# Side-chain substitutions in a minibinder for adenylate kinase 4

The target was mitochondrial adenylate kinase 4, a member of an enzyme family that transfers phosphate groups between nucleotides. The site spanned a glycine-rich loop, several helices and a group of strands, mixing charged side chains with hydrophobic patches.

Target sequence: MASKLLRAVILGPPGSGKGTVCQRIAQNFGLQHLSSGHFLRENIKANTEVGDMAKQYIEKGLLVPDHVITRLMLLELENRRGEHWLLDGFPRTLVQAEALDRLCDLDLVITLNIPFETLKDRLSRRWIHPPSGRVYNLDFNPPHVHGMDDVTGEPLVQQEDDKPEAVAARLRQYKDVAKPVIELYKSRGVLHQFSGTETNKIWPYVYTLFSNKITPVQSKEAY

The starting binder had 64 residues and three helices: ENANNQFFYRNFVDEDDDEELKFEAREFLYKLGAEEERLGRPLPRSEAIERLLSFVDEFFARRQ

All structures and binding effects described here were computed, and none was measured. Each design was made from the current lead, meaning the best design up to that point, and compared with it.

1. With valine in place of the binder's Ile49, the predicted effect was negative, and the starting design remained the current lead. From the third helix, isoleucine had rested against the target's Ile58 and Glu59. Valine, one carbon smaller, reached only Ile58, which suggested that the extra reach was useful.

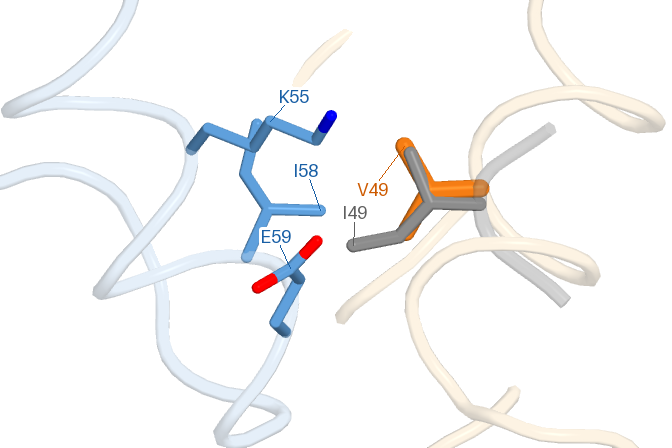
Valine in place of the binder's Ile49, near the target's Lys55, Ile58 and Glu59, with the old side chain gray, the new one orange and target residues blue. These views use one predicted model apiece and draw its polar contacts as dashes; the text counts only contacts that most of the models share.

2. Tyrosine in place of Asp16 and leucine in place of Phe23 in the binder were together computed to be strongly unfavorable, and both were dropped. Asp16, in the loop after the first helix, had formed a hydrogen bond with the target's Ser35 and a salt bridge with its Arg41. Phe23, on the second helix, had covered the target's surface around Val135 and Phe140. The variant could not be placed reliably, so its contacts were unknown.

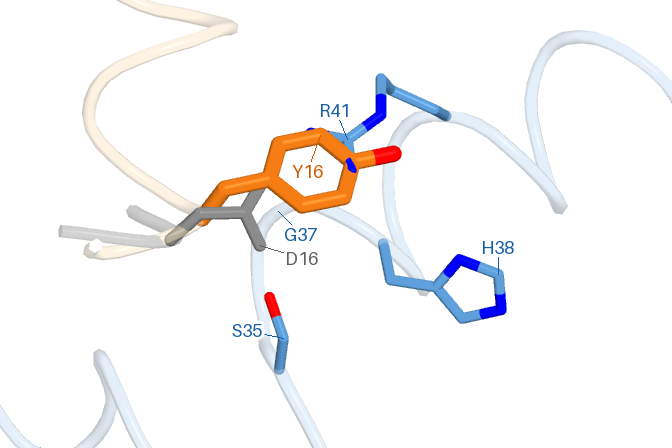
Tyrosine in place of the binder's Asp16, overlaid on the earlier pose beside the target's Ser35, His38 and Arg41.

3. The next binder carried leucine in place of Asn11, tyrosine in place of Ser46 and tyrosine in place of Leu53. The predicted effect was strongly negative, and none was kept. Asn11 had hydrogen-bonded to the target's backbone at Leu62 and Val64, which a leucine side chain cannot do. The binder's Leu53 had leaned on the target's Arg41 and Lys45, while Ser46 of the binder had made little contact. No dependable bound arrangement emerged, and the blame could not be divided.

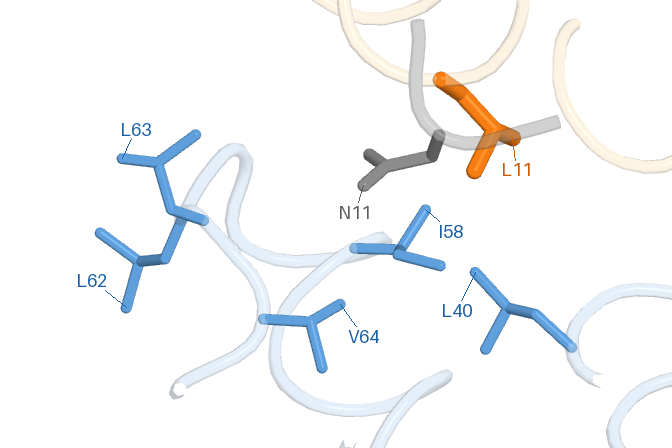
Leucine in place of the binder's Asn11, with the target's Ile58, Leu62, Leu63 and Val64.

4. Asparagine in place of the binder's Tyr30 had an essentially neutral predicted effect and was not adopted. The tyrosine, on the second helix, had lain against the target's Ile128 and Gly133, whereas asparagine only grazed the target's Val135. The ring's contacts apparently contributed little overall.

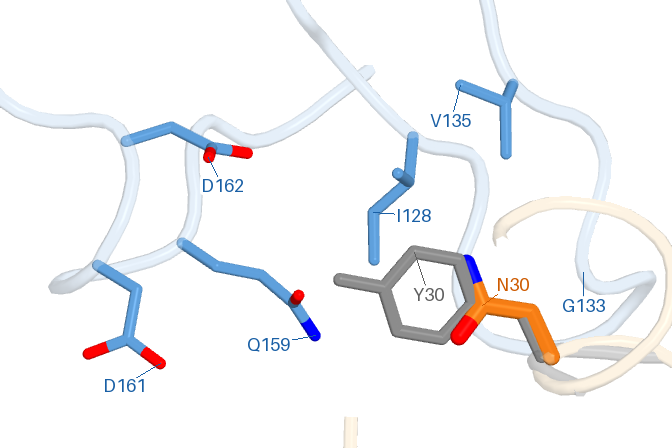
Asparagine in place of the binder's Tyr30, near the target's Ile128, Gly133 and Val135.

5. Histidine in place of the binder's Asp16 was computed to be highly unfavorable and was set aside. Its position on the target was too uncertain to read new contacts. Histidine is bulkier and lacks a negative charge, so losing the salt bridge to the target's Arg41 was a plausible cause. Here, changing this loop position alone was enough for a large penalty.

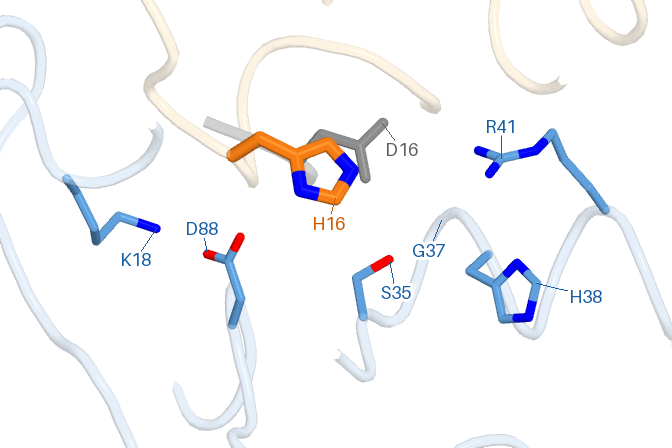
Histidine in place of the binder's Asp16, with the target's Lys18, Ser35, Arg41 and Asp88.

6. For histidine in place of the binder's Lys31, the predicted effect was negligible, and the current lead stood. Lysine, on the second helix, had touched the target's Gly133, while histidine found no consistent partner. The binder shifted, gaining a contact between its Leu53 and the target's Ile44 but losing those from its Glu27 and Tyr30 to the target's Val135 and Ile128.

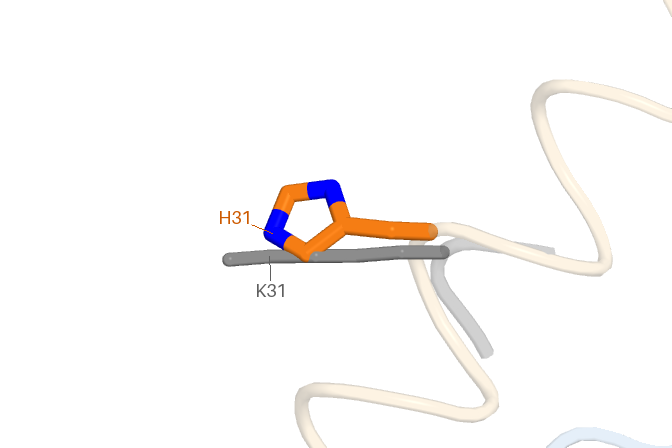
Histidine in place of the binder's Lys31, with the old binder overlaid on the new pose.

7. A design combining leucine in place of Asp16, asparagine in place of Asp17 and threonine in place of Arg45 had a large negative predicted effect and was discarded. The two binder aspartates had formed salt bridges with the target's Arg41 and Lys18, respectively, and the binder's Arg45 had met the target's Glu59 and Gly61. The modelled placement was unreliable. Removing negative charge from the loop may have been responsible, consistent with the other variants at position 16.

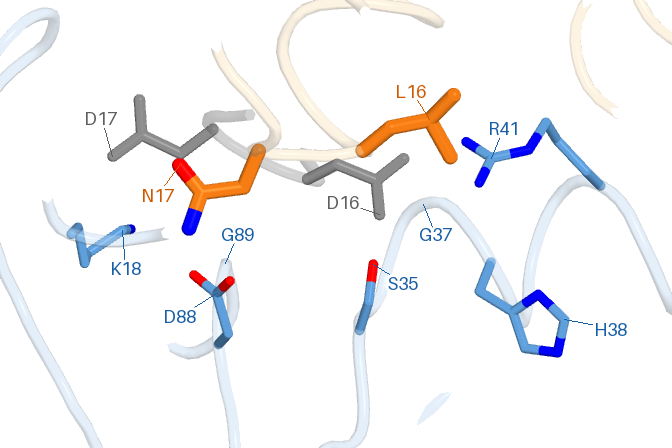
Leucine in place of the binder's Asp16 and asparagine in place of its Asp17, overlaid on the earlier pose near the target's Lys18, Ser35 and Arg41.

8. Threonine in place of the binder's Phe23 was computed to be favorable, and this design became the current lead. Phenylalanine had contacted the target's Val135, Tyr136, Asn137, Phe140 and Asn141, of which threonine kept Val135 and Phe140. Meanwhile, the binder's Asp17 gained a hydrogen bond to the target's Gly15 backbone, and the binder's Glu19 gained a salt bridge to the target's Arg126 and contact with its Phe140. The smaller side chain may have let its neighbors settle closer.

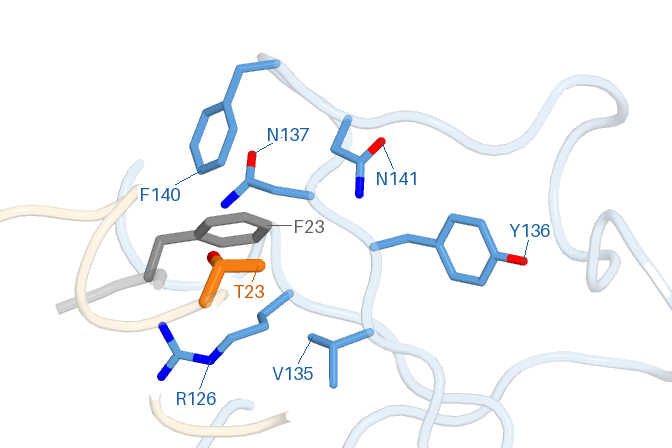
Threonine in place of the binder's Phe23, beside the target's Arg126, Val135 and Phe140.

9. With valine in place of the binder's Phe7, the predicted effect was positive, and the substitution was carried forward. Both side chains, on the first helix, sat against the target's Gly61, so the contacts did not explain the gain.

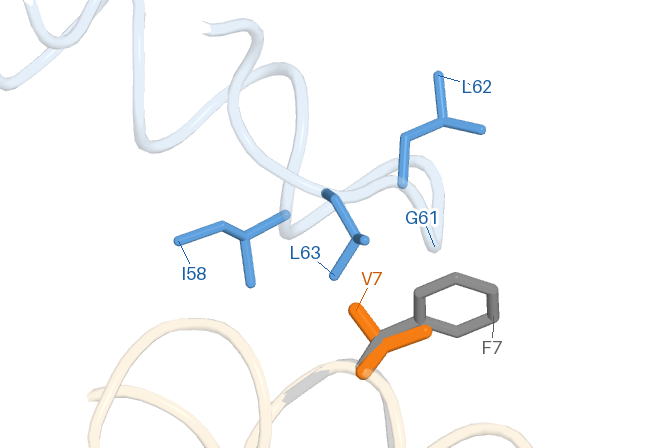
Valine in place of the binder's Phe7, near the target's Ile58, Gly61 and Leu63.

10. Leucine in place of Phe12 and methionine in place of Glu27 in the binder were jointly computed to be favorable, and both entered the current lead. On the first helix, leucine preserved a hydrogen bond from its backbone to the target's Arg41 and contact with the target's Ile58, while trading packing against Arg41 and Ile44 for Leu40. Methionine touched the target's Val135, as glutamate had. The binder's Val7 also reached the target's Ile58, and the binder's Ser46 hydrogen-bonded to the target's Lys55. Leucine may have fitted this hydrophobic patch better, but neither substitution was tested alone.

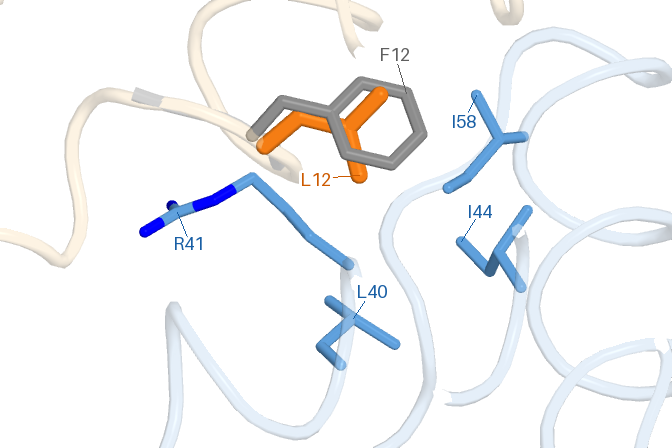
Leucine in place of the binder's Phe12, among the target's Leu40, Arg41, Ile44 and Ile58.

11. The binder next received methionine in place of Glu1, glutamate in place of Met27 and aspartate in place of Ser54. The predicted effect was positive, making this the current lead. The restored Glu27 contacted the target's Arg134 as well as Val135. The binder's first residue still only brushed the target's Gln159, and Asp54 of the binder lightly touched the target's Lys45, where serine had lacked a steady partner. Acidic groups near basic ones may have helped, although the individual contributions were unresolved.

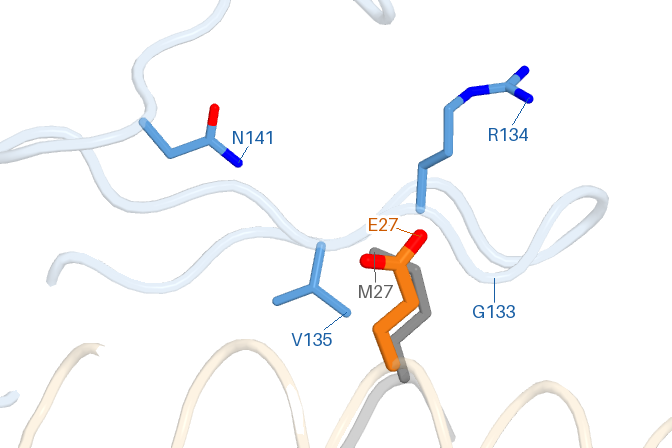
Glutamate in place of the binder's Met27, near the target's Gly133, Arg134 and Val135.

12. Glutamine in place of the binder's Val56 was computed to be strongly unfavorable, so valine stayed. Either residue, on the third helix, lay against the target's Arg41, and the binder's Phe60 now did too. However, hydrogen bonds disappeared between the binder's Leu12 backbone and that arginine, and between the binder's Asp17 and the target's Gly17 backbone. The longer, polar side chain may have disturbed the fit around an arginine on which several binder residues converged.

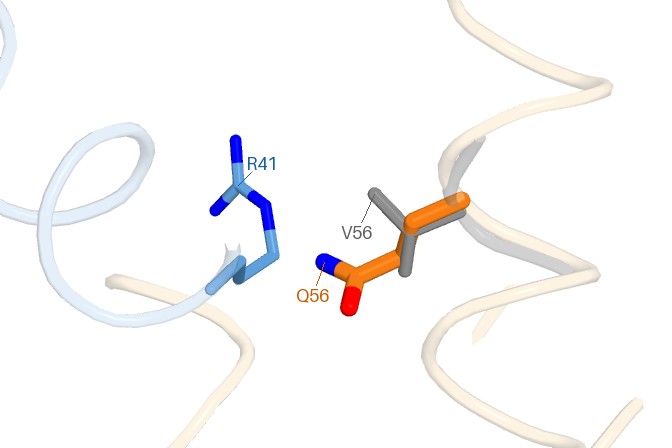
Glutamine in place of the binder's Val56, beside the target's Arg41.

13. Methionine in place of the binder's Asn11 had a negative predicted effect and was not kept. It retained contact with the target's Ile58 and Leu63 and added packing with Leu40 and Val64, but gave up the hydrogen bonds to the target's Leu62 and Val64 backbone. The binder's Asp17 also lost hydrogen bonds to the target's Ser16, Gly17 and Lys18. Extra hydrophobic contact seemed a poor exchange for an amide that paired with backbone groups.

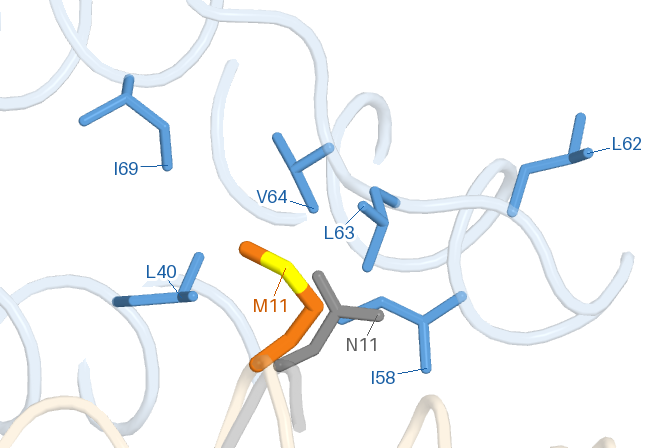
Methionine in place of the binder's Asn11, among the target's Leu40, Ile58, Leu62, Leu63 and Val64.

14. For tyrosine in place of the binder's Lys22, the predicted effect was negative, leaving the current lead unchanged. The ring, on the second helix, rested on the target's Arg126, which lysine had scarcely reached, and the binder's Glu19 gained a hydrogen bond to the target's Asn137. The binder's Asp17 again lost its bonds to the target's Ser16, Gly17 and Lys18, possibly offsetting those gains.

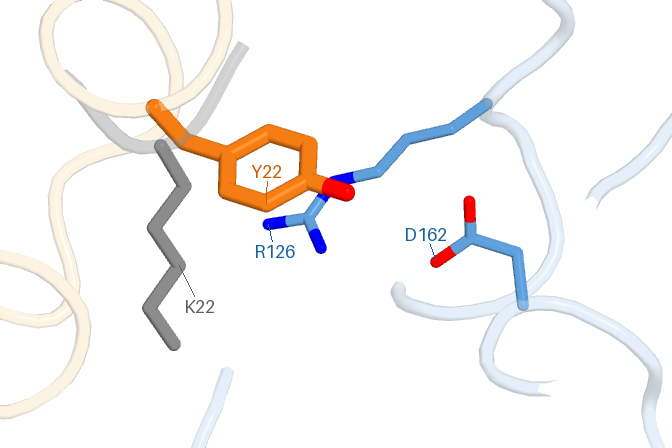
Tyrosine in place of the binder's Lys22, with the target's Arg126 and Asp162.

15. Tryptophan in place of the binder's Thr23 was computed to be unfavorable, and threonine was retained. The large ring spread over the target's Val135, Tyr136, Asn137 and Asn141 but left Phe140, as did the binder's Glu19. Hydrogen bonds from the binder's Asp17 to the target's Ser16 and Gly17 also vanished. As with phenylalanine, bulk here appeared to cost neighboring residues their contacts.

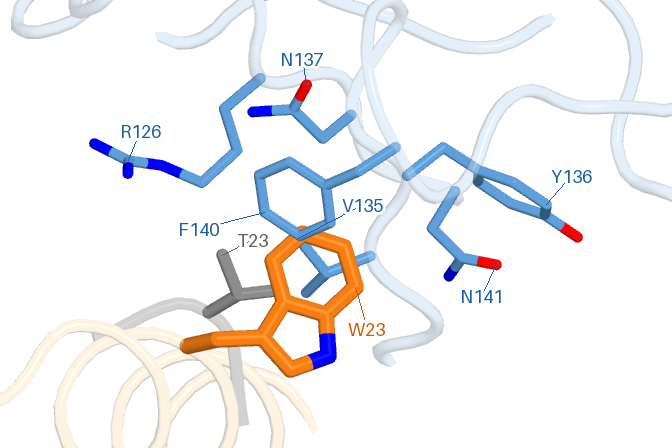
Tryptophan in place of the binder's Thr23, near the target's Val135, Tyr136, Asn137, Phe140 and Asn141.

16. With lysine in place of the binder's Arg26, the predicted effect was about neutral, and arginine stayed. Both residues, on the second helix, sat against the target's like-charged Arg126 and formed a salt bridge with its Asp162. Lysine exchanged a hydrogen bond to the target's Gln159 for a salt bridge to its Asp161, apparently an even trade.

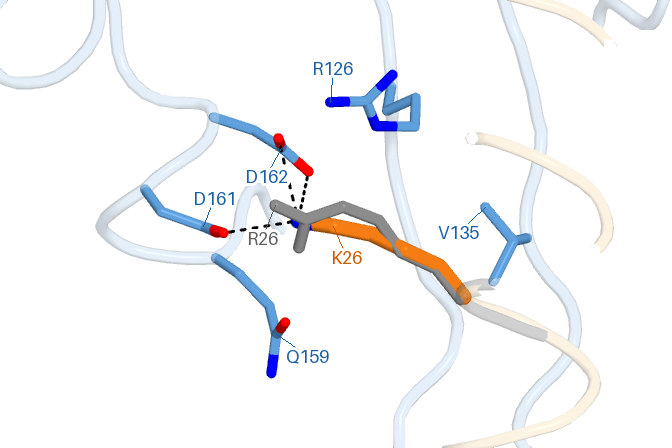
Lysine in place of the binder's Arg26, with the target's Arg126, Gln159, Asp161 and Asp162.

17. Alanine in place of Thr23, paired with tyrosine in place of Arg45 in the binder, gave a negative predicted effect, and neither was retained. Alanine only skimmed the target's Arg126 and Val135, losing threonine's packing. Tyrosine, on the third helix, still touched the target's Glu59 but lacked arginine's hydrogen bond to its backbone. Bonds to the target's Ser16 and Lys55 were lost too. Alanine may have been too small, though either substitution could have caused the decline.

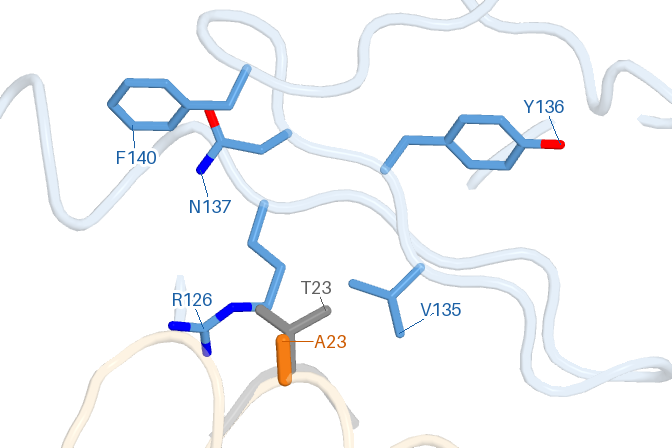
Alanine in place of the binder's Thr23, near the target's Arg126, Val135 and Phe140.

18. Tyrosine in place of Arg26 and asparagine in place of Glu27 in the binder were computed to be roughly neutral together and were not adopted. Tyrosine lay against the target's Arg126, Ile128 and Gln159 without the salt bridge to Asp162, and asparagine kept only the target's Val135. The binder's Tyr9 gained a hydrogen bond to the target's Arg126, and the binder's Arg10 a salt bridge to the target's Asp161. These may have compensated as the binder's Asp17 lost its bonds to the target's Ser16, Gly17 and Lys18.

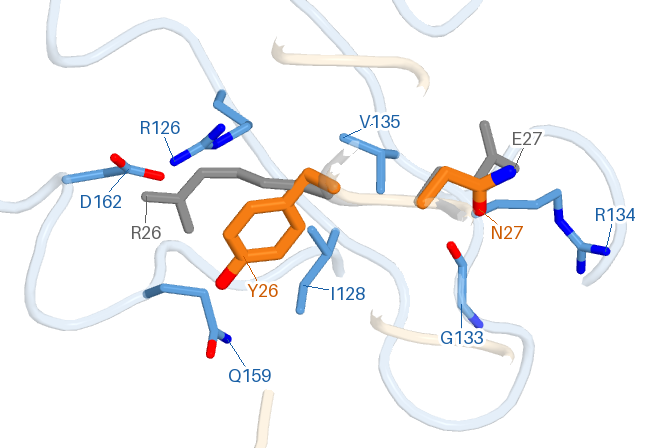
Tyrosine in place of the binder's Arg26 and asparagine in place of its Glu27, near the target's Arg126, Ile128, Val135 and Gln159.

The best overall was design 11, which was computed to be far more favorable than the start and had a confidently predicted interface. It differed from the starting binder by carrying Met1, Val7, Leu12, Thr23 and Asp54.

Final sequence: MNANNQVFYRNLVDEDDDEELKTEAREFLYKLGAEEERLGRPLPRSEAIERLLDFVDEFFARRQ

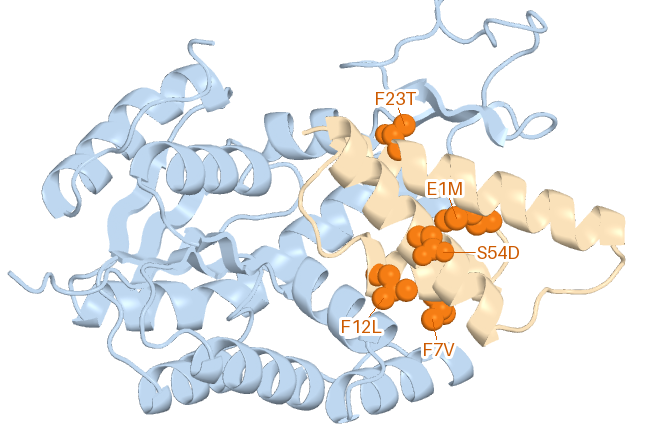
The final complex, with the target pale blue, the binder pale orange and side chains that differ from the start shown as orange spheres.

On the binder's first helix, the predictions favored aliphatic side chains at positions 7 and 12, around the target's Ile58, although leucine at 12 was never tested alone. Between them, they favored asparagine at 11, bonded to the target's backbone, over a hydrophobic replacement. The preferred binder loop was acidic, with Glu15 facing the target's Arg92, Asp16 paired with the target's Arg41, and Asp17 bonded along the target's backbone from Gly15 to Lys18. Every design that replaced the binder's Asp16 carried a large predicted penalty.

On the binder's second helix, the predictions favored a modest side chain such as threonine at 23 over a large aromatic one, while positions 26, 27, 30 and 31 tolerated change. On the third, they favored isoleucine over valine at 49 and strongly favored compact, hydrophobic valine over glutamine at 56. They generally disfavored larger side chains that added local contact while costing hydrogen bonds elsewhere in the interface.